# Designing a minibinder against a Vibrio RNA 2',3'-cyclic phosphodiesterase

The target was an RNA 2',3'-cyclic phosphodiesterase from Vibrio. Its binding site consisted of strands carrying several aromatic side chains, together with loops rich in arginine and lysine.

Target sequence: MRLFYALTFDTDTKTRITHYQKQLASHAIKGRLTRESNYHVTLEFIGEATPTEKKTLTEVLYQLDQCPQSIRVDHFGAFSVKGRQLVWLGVQQQAELMALQNRMRDRLNDMGFYAERRQYTPHITLGRNMTLRDKVHSLKAEMAELPVYSLALMESKRVGDVLVYEAIEEVLPA

Starting binder, 82 residues with four helices: MKLTKDEQRIYNLLLEFVRRNGLSDEARDLILSVYYEYLEDDDDSDDNDASNFLYKKLREIGPGIISDSDIMSLADAVDLNF

Folding the sequences together gives this model.
Amino acid sequence: MRLFYALTFDTDTKTRITHYQKQLASHAIKGRLTRESNYHVTLEFIGEATPTEKKTLTEVLYQLDQCPQSIRVDHFGAFSVKGRQLVWLGVQQQAELMALQNRMRDRLNDMGFYAERRQYTPHITLGRNMTLRDKVHSLKAEMAELPVYSLALMESKRVGDVLVYEAIEEVLPA
Amino acid sequence: MKLTKDEQRIYNLLLEFVRRNGLSDEARDLILSVYYEYLEDDDDSDDNDASNFLYKKLREIGPGIISDSDIMSLADAVDLNF
């Protein structure tokens, strides 16, 4: 099973995120929008995991036991590949979130899950392969606190041709 | 070929994936070759992004070199890290 760690949102919060995505869509010439059900913040990608590895990853999740209450979003950002853009809603690099991600990576490395140290830029992907009418920084995202539903071990699976992310284990905010 | 900053980030992710999963040199070379093919590909459809191109092309030409499980995980690595 293909696994990753993420922060998840409840239905009301996902509806709030669609308002940012609609703002983005009104500036888009073309592109593919993220399904509302798939909104998340990735903390760490794992990939294919055996049943034994899944057990270890579940233990890491519960040992961390630190789900933030909320995250703060405040801007749109983009990665540009082949002249098209992946556009995201930027999450502020608050100390609690960055510390959580660092501790998670350190524990994964200690347990033999190799993770190369890269800069972590927390975000919520809103659209892929996009062409925008203007530069992404001309879009203004109103700052908001978004409640976090859970810190989760997520499964990535394909149901037909549709990519589905499902929480298989979760820790709720204290 | 000179990669942009963001194209280089994907390139580096692909190399990390190869190393982490113990893939062969043949698999590495094929993955990178397909990535460069994607960068030169003229298809501008909304579904033609790096992860979908890698997934479709590697499933076509990768049997015997890269497993389906590794191809699916590679596509997820690209989508979930960006």

All structures and binding effects here were computational estimates that would need to be checked by experiment. Each mutant was built from, and compared with, the best design up to that point, called the reference.

## The acidic loop and helix 1

With p.Asp46Glu/p.Lys57Arg, the modelled interaction was essentially unchanged, and the starting design remained the reference. In the binder's acidic loop, Glu46 still lay against target Gly31 and hydrogen-bonded through its backbone to target Asn129, but lost the salt bridge to target Arg84. Binder Asp43 gained a backbone hydrogen bond to that arginine, perhaps compensating. Position 57, in helix 3, had no lasting target contact either way.

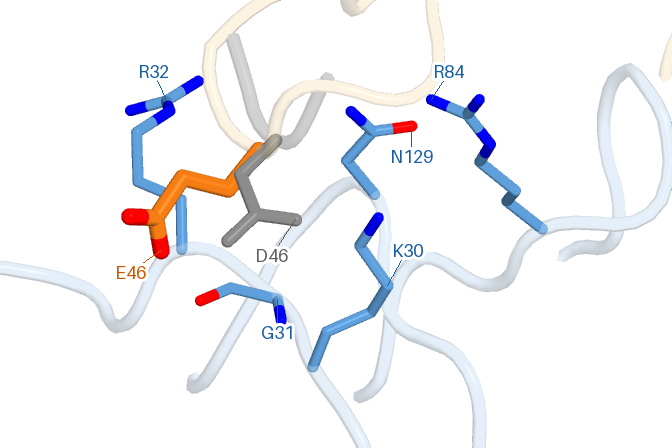
The p.Asp46Glu swap, with the old side chain in gray, the new one in orange, and target residues including Gly31, Arg84 and Asn129 in blue. Dashes in these pictures mark polar contacts in a single prediction; the text counts only contacts that most of the models share.

The mutant p.Asp6Trp/p.Leu13Asp was computed to be strongly unfavorable. In helix 1, Asp6 had rested on target Phe79 and hydrogen-bonded to the target's Ser80 backbone. Tryptophan spread across target Phe79, Ser80 and Val81 but gave up that bond. Asp13 lost leucine's faint contact with target Arg118, and binder Glu16 lost its salt bridge to the same residue. Either swap could have been responsible.

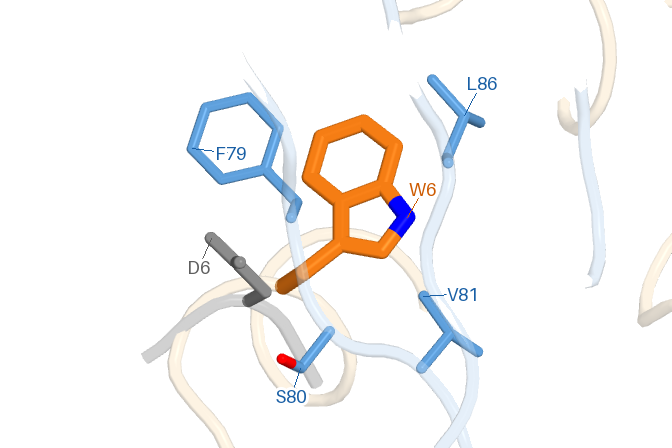
The p.Asp6Trp swap beside target Phe79, Ser80, Val81 and Leu86.

## Helix 4 and the chain ends

The modelled interaction got stronger with p.Ala77Phe/p.Asn81Thr/p.Phe82Leu, which became the reference. In helix 4, Phe77 kept alanine's contact with target Phe45, plausibly offering it more nonpolar surface. Thr81 gave up a hydrogen bond to target Arg118 and only grazed the target. The terminal Leu82 stayed on target Phe79, while its backbone hydrogen bonding moved from target Thr125 and Arg128 to His123. The gain could not be assigned to one swap.

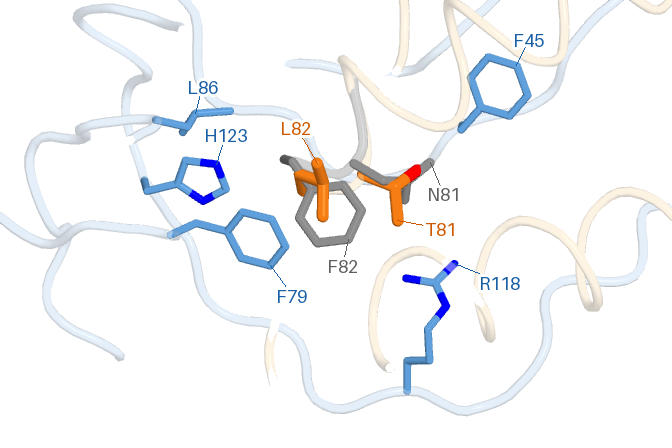
The p.Phe82Leu and p.Asn81Thr swaps among target Phe45, Phe79, Leu86, Arg118 and His123.

Next, p.Thr4Asn/p.Met72Ala was computed to be favorable, and both swaps were carried forward. Near the binder's N-terminus, Asn4 hydrogen-bonded to the backbone of target Ser80, where threonine had made no stable contact. In helix 4, Ala72 still touched target Arg2, suggesting that methionine's length was unnecessary. Binder Glu7 and Ile10 also settled against target Val81.

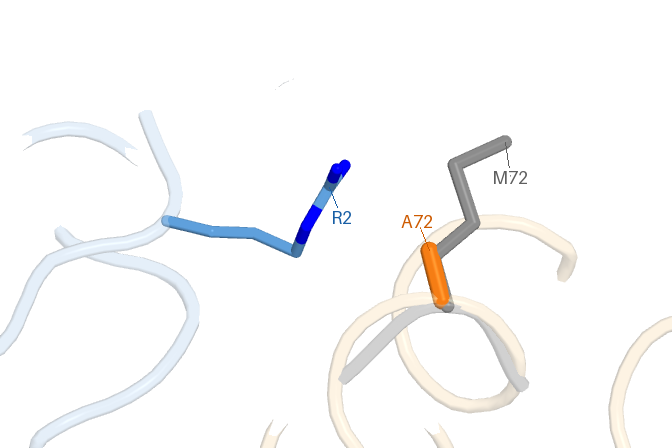
The p.Met72Ala swap next to target Arg2.

## Around the target's Lys82 loop

The pair p.Arg19Gln/p.Leu39Gly made the modelled interaction much weaker. Gln19, in helix 1, lost arginine's salt bridge to target Glu116. Leu39, in helix 2, had only brushed target Val81 and Lys82, and glycine retained just a trace of the latter contact. Glycine may have loosened the helix and the following loop, where binder Asp41 and Asp46 lost their salt bridges to target Lys82 and Arg84.

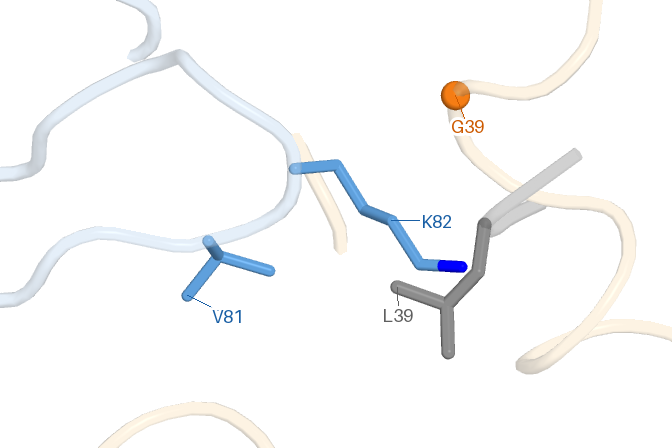
The p.Leu39Gly swap with target Val81 and Lys82.

The computed effect of p.Asp41Asn/p.Ser69Gln was about neutral, so neither swap was kept. Binder Asn41 replaced the salt bridge to target Lys82 with a hydrogen bond and preserved its backbone bond there. In helix 4, Gln69 leaned against target Glu48, to which serine had hydrogen-bonded. Both positions seemed to tolerate another polar side chain.

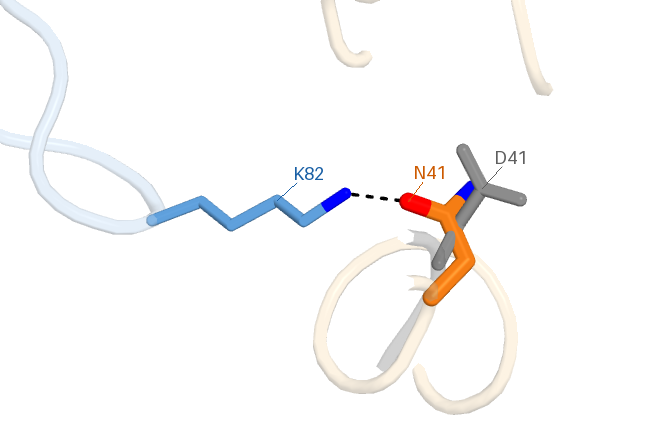
The p.Asp41Asn swap beside target Lys82.

## Helix 4 and the target's strands

For p.Tyr55Gln/p.Leu80Phe, the computed result was strongly unfavorable. Gln55, in helix 3, lost tyrosine's contact with target Arg158. Binder Leu80 had nestled among target Phe4, Phe45 and Tyr165, with its backbone hydrogen-bonded to target Thr42. Phenylalanine kept those aromatic neighbours and reached target Ser156, but the backbone bond disappeared. The ring may have fitted this pocket poorly, although the loss at position 55 could also have mattered.

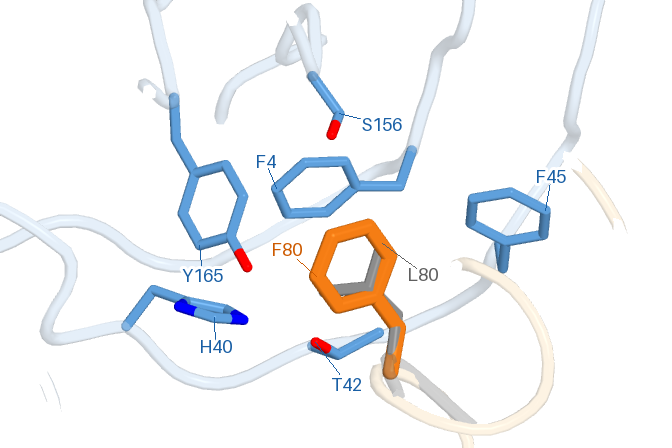
The p.Leu80Phe swap among target residues including Phe4, Thr42, Phe45 and Tyr165.

With p.Leu39Tyr/p.Asp79Asn, the modelled interaction got stronger, and this mutant took over as the reference. Binder Tyr39 sat against target Val81 and Lys82, which leucine had scarcely reached. In helix 4, Asn79 traded the salt bridge with target Arg128 for a hydrogen bond while keeping its backbone bond. Binder Leu82 also gained contact with target Leu86, though binder Asp41 lost its salt bridge. Better packing may have outweighed the lost charge pairing, but neither swap was tested alone.

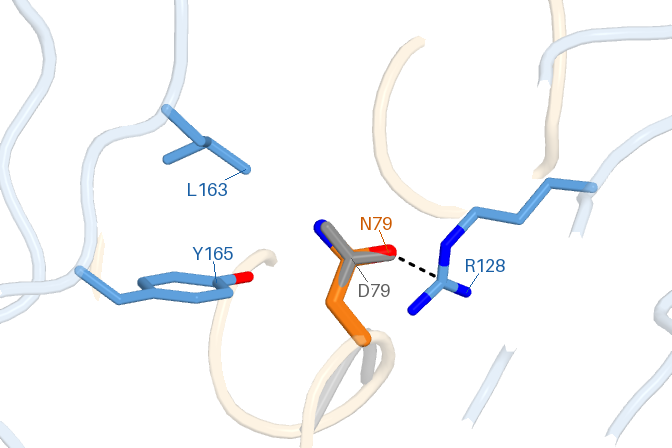
The p.Asp79Asn swap with target Arg128, Leu163 and Tyr165.

The combination p.Arg9Leu/p.Ser73Ile was computed to be highly unfavorable. Leu9, in helix 1, touched target Phe79 as arginine had. Ile73, in helix 4, contacted target Arg2, Phe45 and Glu48 but could not reproduce serine's hydrogen bond to the Glu48 backbone. Covering polar groups without giving them a partner may have been costly. Binder Leu13 also came away from target Arg118.

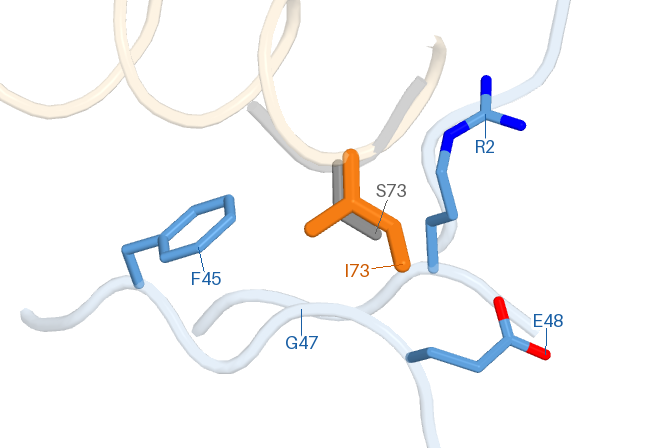
The p.Ser73Ile swap near target Arg2, Phe45, Gly47 and Glu48.

## Helix 1 beside target Phe79 and Ser80

The modelled interaction became far weaker with p.Asp6Asn/p.Asp44Leu/p.Asp47Lys. Binder Asn6 preserved aspartate's contacts, although its neighbours Asn4 and Glu7 lost their hydrogen bonds to the target backbone. In the acidic loop, Leu44 lost a backbone bond to target Arg84, and Lys47 lost the salt bridge to target Arg32. Stripping negative charge from a binder facing so basic a surface was a likely cause.

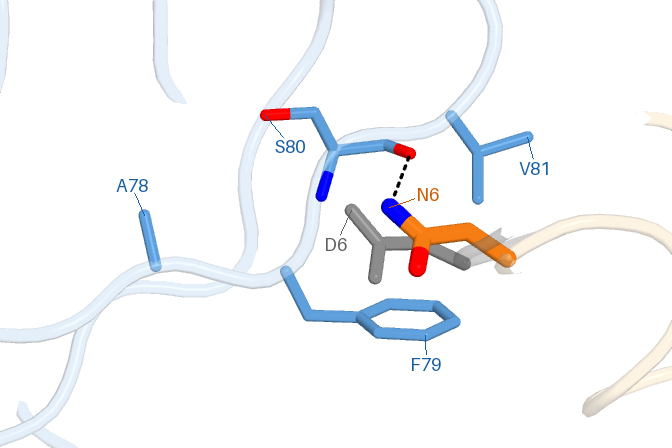
The p.Asp6Asn swap alongside target Ala78, Phe79, Ser80 and Val81.

The mutant p.Asp6Tyr/p.Phe77Gln was also computed to be very unfavorable. Like tryptophan earlier, binder Tyr6 stayed on target Phe79 without bonding to the target's Ser80 backbone. Binder Arg9 shifted from that phenylalanine toward the like-charged target Arg118. Binder Gln77 still touched target Phe45, but a polar amide was probably a poorer partner for the ring.

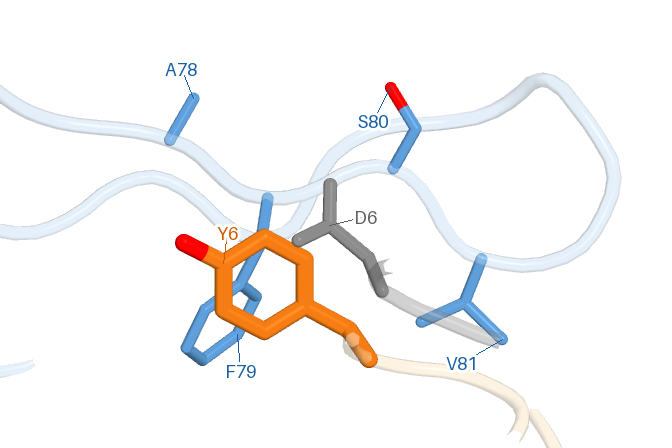
The p.Asp6Tyr swap with target Ala78, Phe79, Ser80 and Val81.

## Charged side chains across the interface

With p.Asp46Arg/p.Ser69Ala/p.Ser73Gln, the modelled interaction got much weaker. Binder Asp46 had engaged target Gly31, Arg84 and Asn129, whereas arginine only skimmed Asn129, consistent with repulsion from this basic patch. Binder Ala69 lost the hydrogen bond to target Glu48, while Gln73 maintained serine's bond to that residue's backbone. The contacts therefore pointed more toward positions 46 and 69.

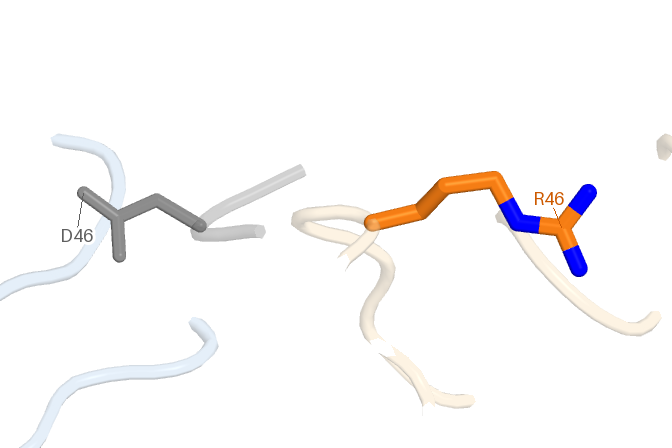
The p.Asp46Arg swap, with the old binder laid onto the new pose and no target residue near enough to draw.

The pair p.Tyr38Asp/p.Asp76Phe was computed to be severely unfavorable, and the binder could not be placed reliably on the target. In the reference, Tyr38 of helix 2 had lain against target Lys82 and bonded to it through the backbone. Asp76 of helix 4 had formed a salt bridge with target Arg2, hydrogen-bonded to target Ser156 and touched target Phe45. Phenylalanine could not supply those polar bonds, a possible explanation that rested on the old contacts alone.

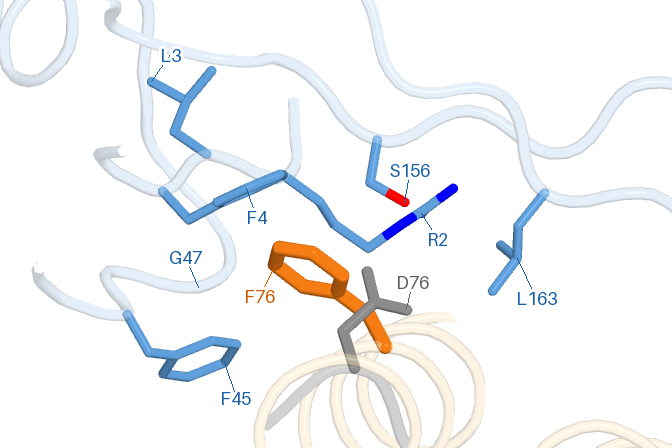
The p.Asp76Phe swap with target residues including Arg2, Phe45 and Ser156.

For p.Arg20Tyr/p.Asp49Leu, the modelled interaction was far weaker, again with no dependable binding arrangement. Arg20, in helix 1, had paired with target Glu44 and hydrogen-bonded to the backbones of target Phe45 and Tyr114, a role suited to arginine's charged, donor-rich tip. Binder Asp49 had formed a salt bridge with target Arg32. Each swap removed a complementary charge, and either might have caused the drop.

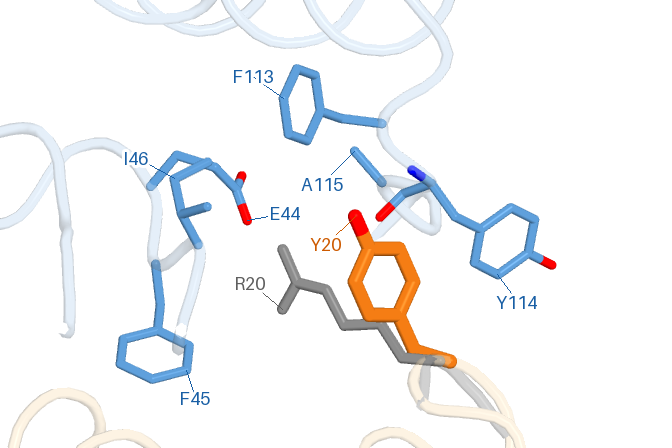
The p.Arg20Tyr swap, laid onto the earlier design's pose, near target residues including Glu44, Phe45 and Tyr114.

The mutant p.Asp46Lys/p.Tyr55His was computed to be unfavorable. Binder His55 kept tyrosine's contact with target Arg158, but binder Lys46 lost aspartate's bonds and hardly reached target Arg84 and Asn129. Together with the glutamate and arginine mutants, this suggested that position 46 tolerated extra length better than a reversed charge.

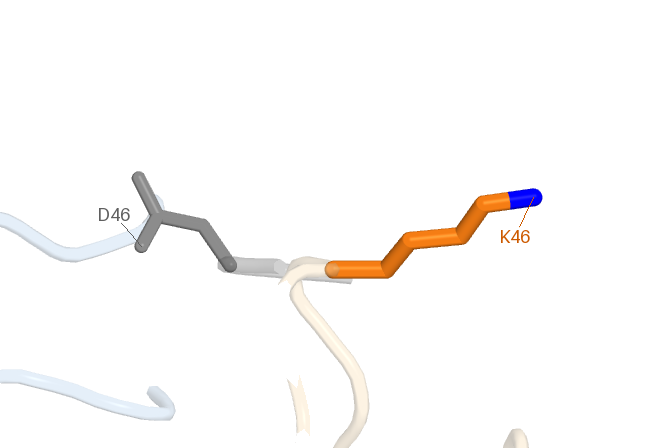
The p.Asp46Lys swap, with the old binder overlaid on the new pose and no target residue within drawing range.

The modelled interaction held roughly steady with p.Arg19Tyr/p.Asp44Glu, and the reference was retained. Binder Tyr19 exchanged the salt bridge to target Glu116 for contact with target Tyr114, while binder Glu44 kept the backbone bond to target Arg84. The Arg19 salt bridge thus appeared replaceable, at least when another contact took its place.

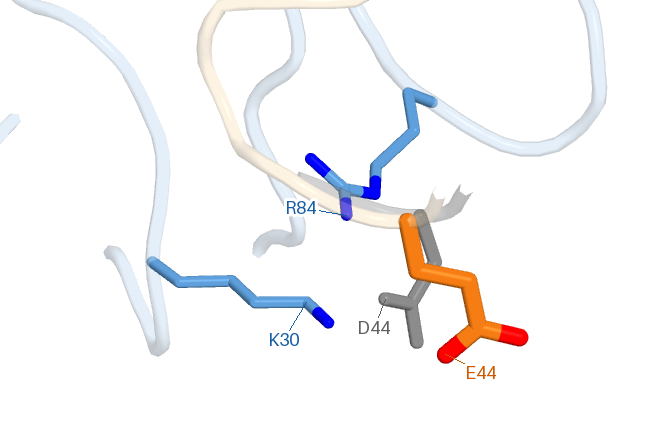
The p.Asp44Glu swap near target Lys30 and Arg84.

The combination p.Asp6Trp/p.Arg20Val/p.Leu80Thr was computed to be strongly unfavorable, and its placement was too uncertain for new contacts to be read. It replaced the binder's aspartate beside target Ser80, its arginine at target Glu44 and its leucine in the aromatic pocket. Valine could not provide arginine's polar bonds, and threonine was probably too small and polar for the pocket, but the individual effects could not be separated.

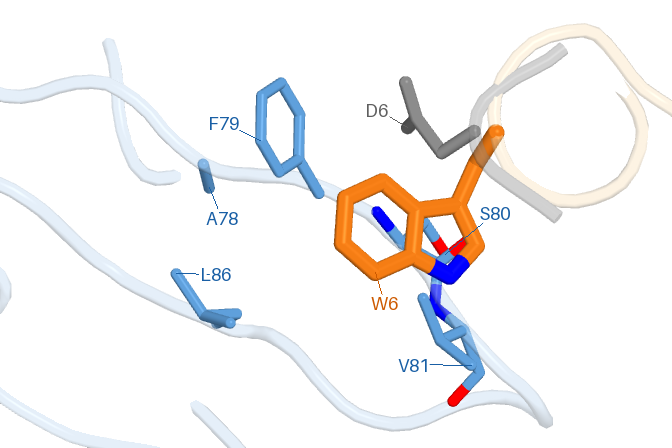
The p.Asp6Trp swap, laid onto the earlier design's pose, with target residues including Phe79, Ser80 and Val81.

## The interface as a whole

The best design was the reference established by p.Leu39Tyr/p.Asp79Asn, and its modelled interaction was much stronger than that of the starting binder. In full, it carried p.Thr4Asn/p.Leu39Tyr/p.Met72Ala/p.Ala77Phe/p.Asp79Asn/p.Asn81Thr/p.Phe82Leu.

Final sequence: MKLNKDEQRIYNLLLEFVRRNGLSDEARDLILSVYYEYYEDDDDSDDNDASNFLYKKLREIGPGIISDSDIASLADFVNLTL

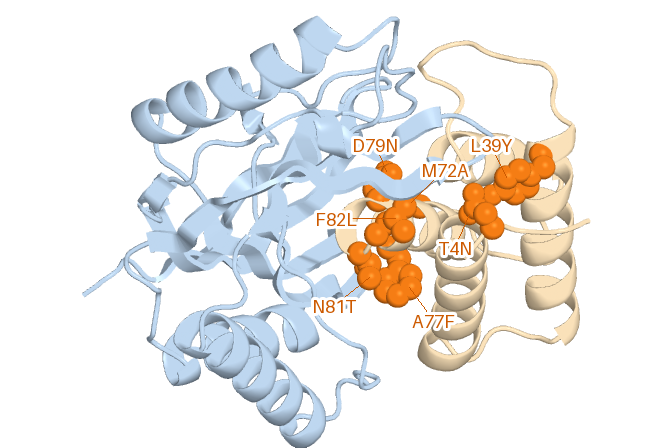
The final complex, with the target in pale blue, the binder in pale orange and side chains that differ from the start as orange spheres.

Because swaps always came in groups, preferences at single positions remained inferences. The predictions favored nonpolar side chains over the target's aromatic surface: binder Phe77 on target Phe45, binder Leu80 among target Phe4, Phe45 and Tyr165, and binder Leu82 on target Phe79 and Leu86. They also favored tyrosine at binder position 39, against target Val81 and Lys82, while alanine sufficed at 72.

Around that packing, the predictions favored polar groups matched to specific partners. These were binder Asn4 and Asp6 at the target's Ser80 backbone, Arg20 at target Glu44, Ser73 at the target's Glu48 backbone, Asp76 at target Arg2 and Asn79 at target Arg128. The binder's loop fared best with acids at 44, 46, 47 and 49, facing the patch around target Arg32 and Arg84.

The changes to avoid, by these predictions, were positive charge in that loop, glycine at 39, aromatic rings at 6, departures from leucine at 80, and hydrophobic replacements for the hydrogen-bonding side chains at 20, 73 and 76.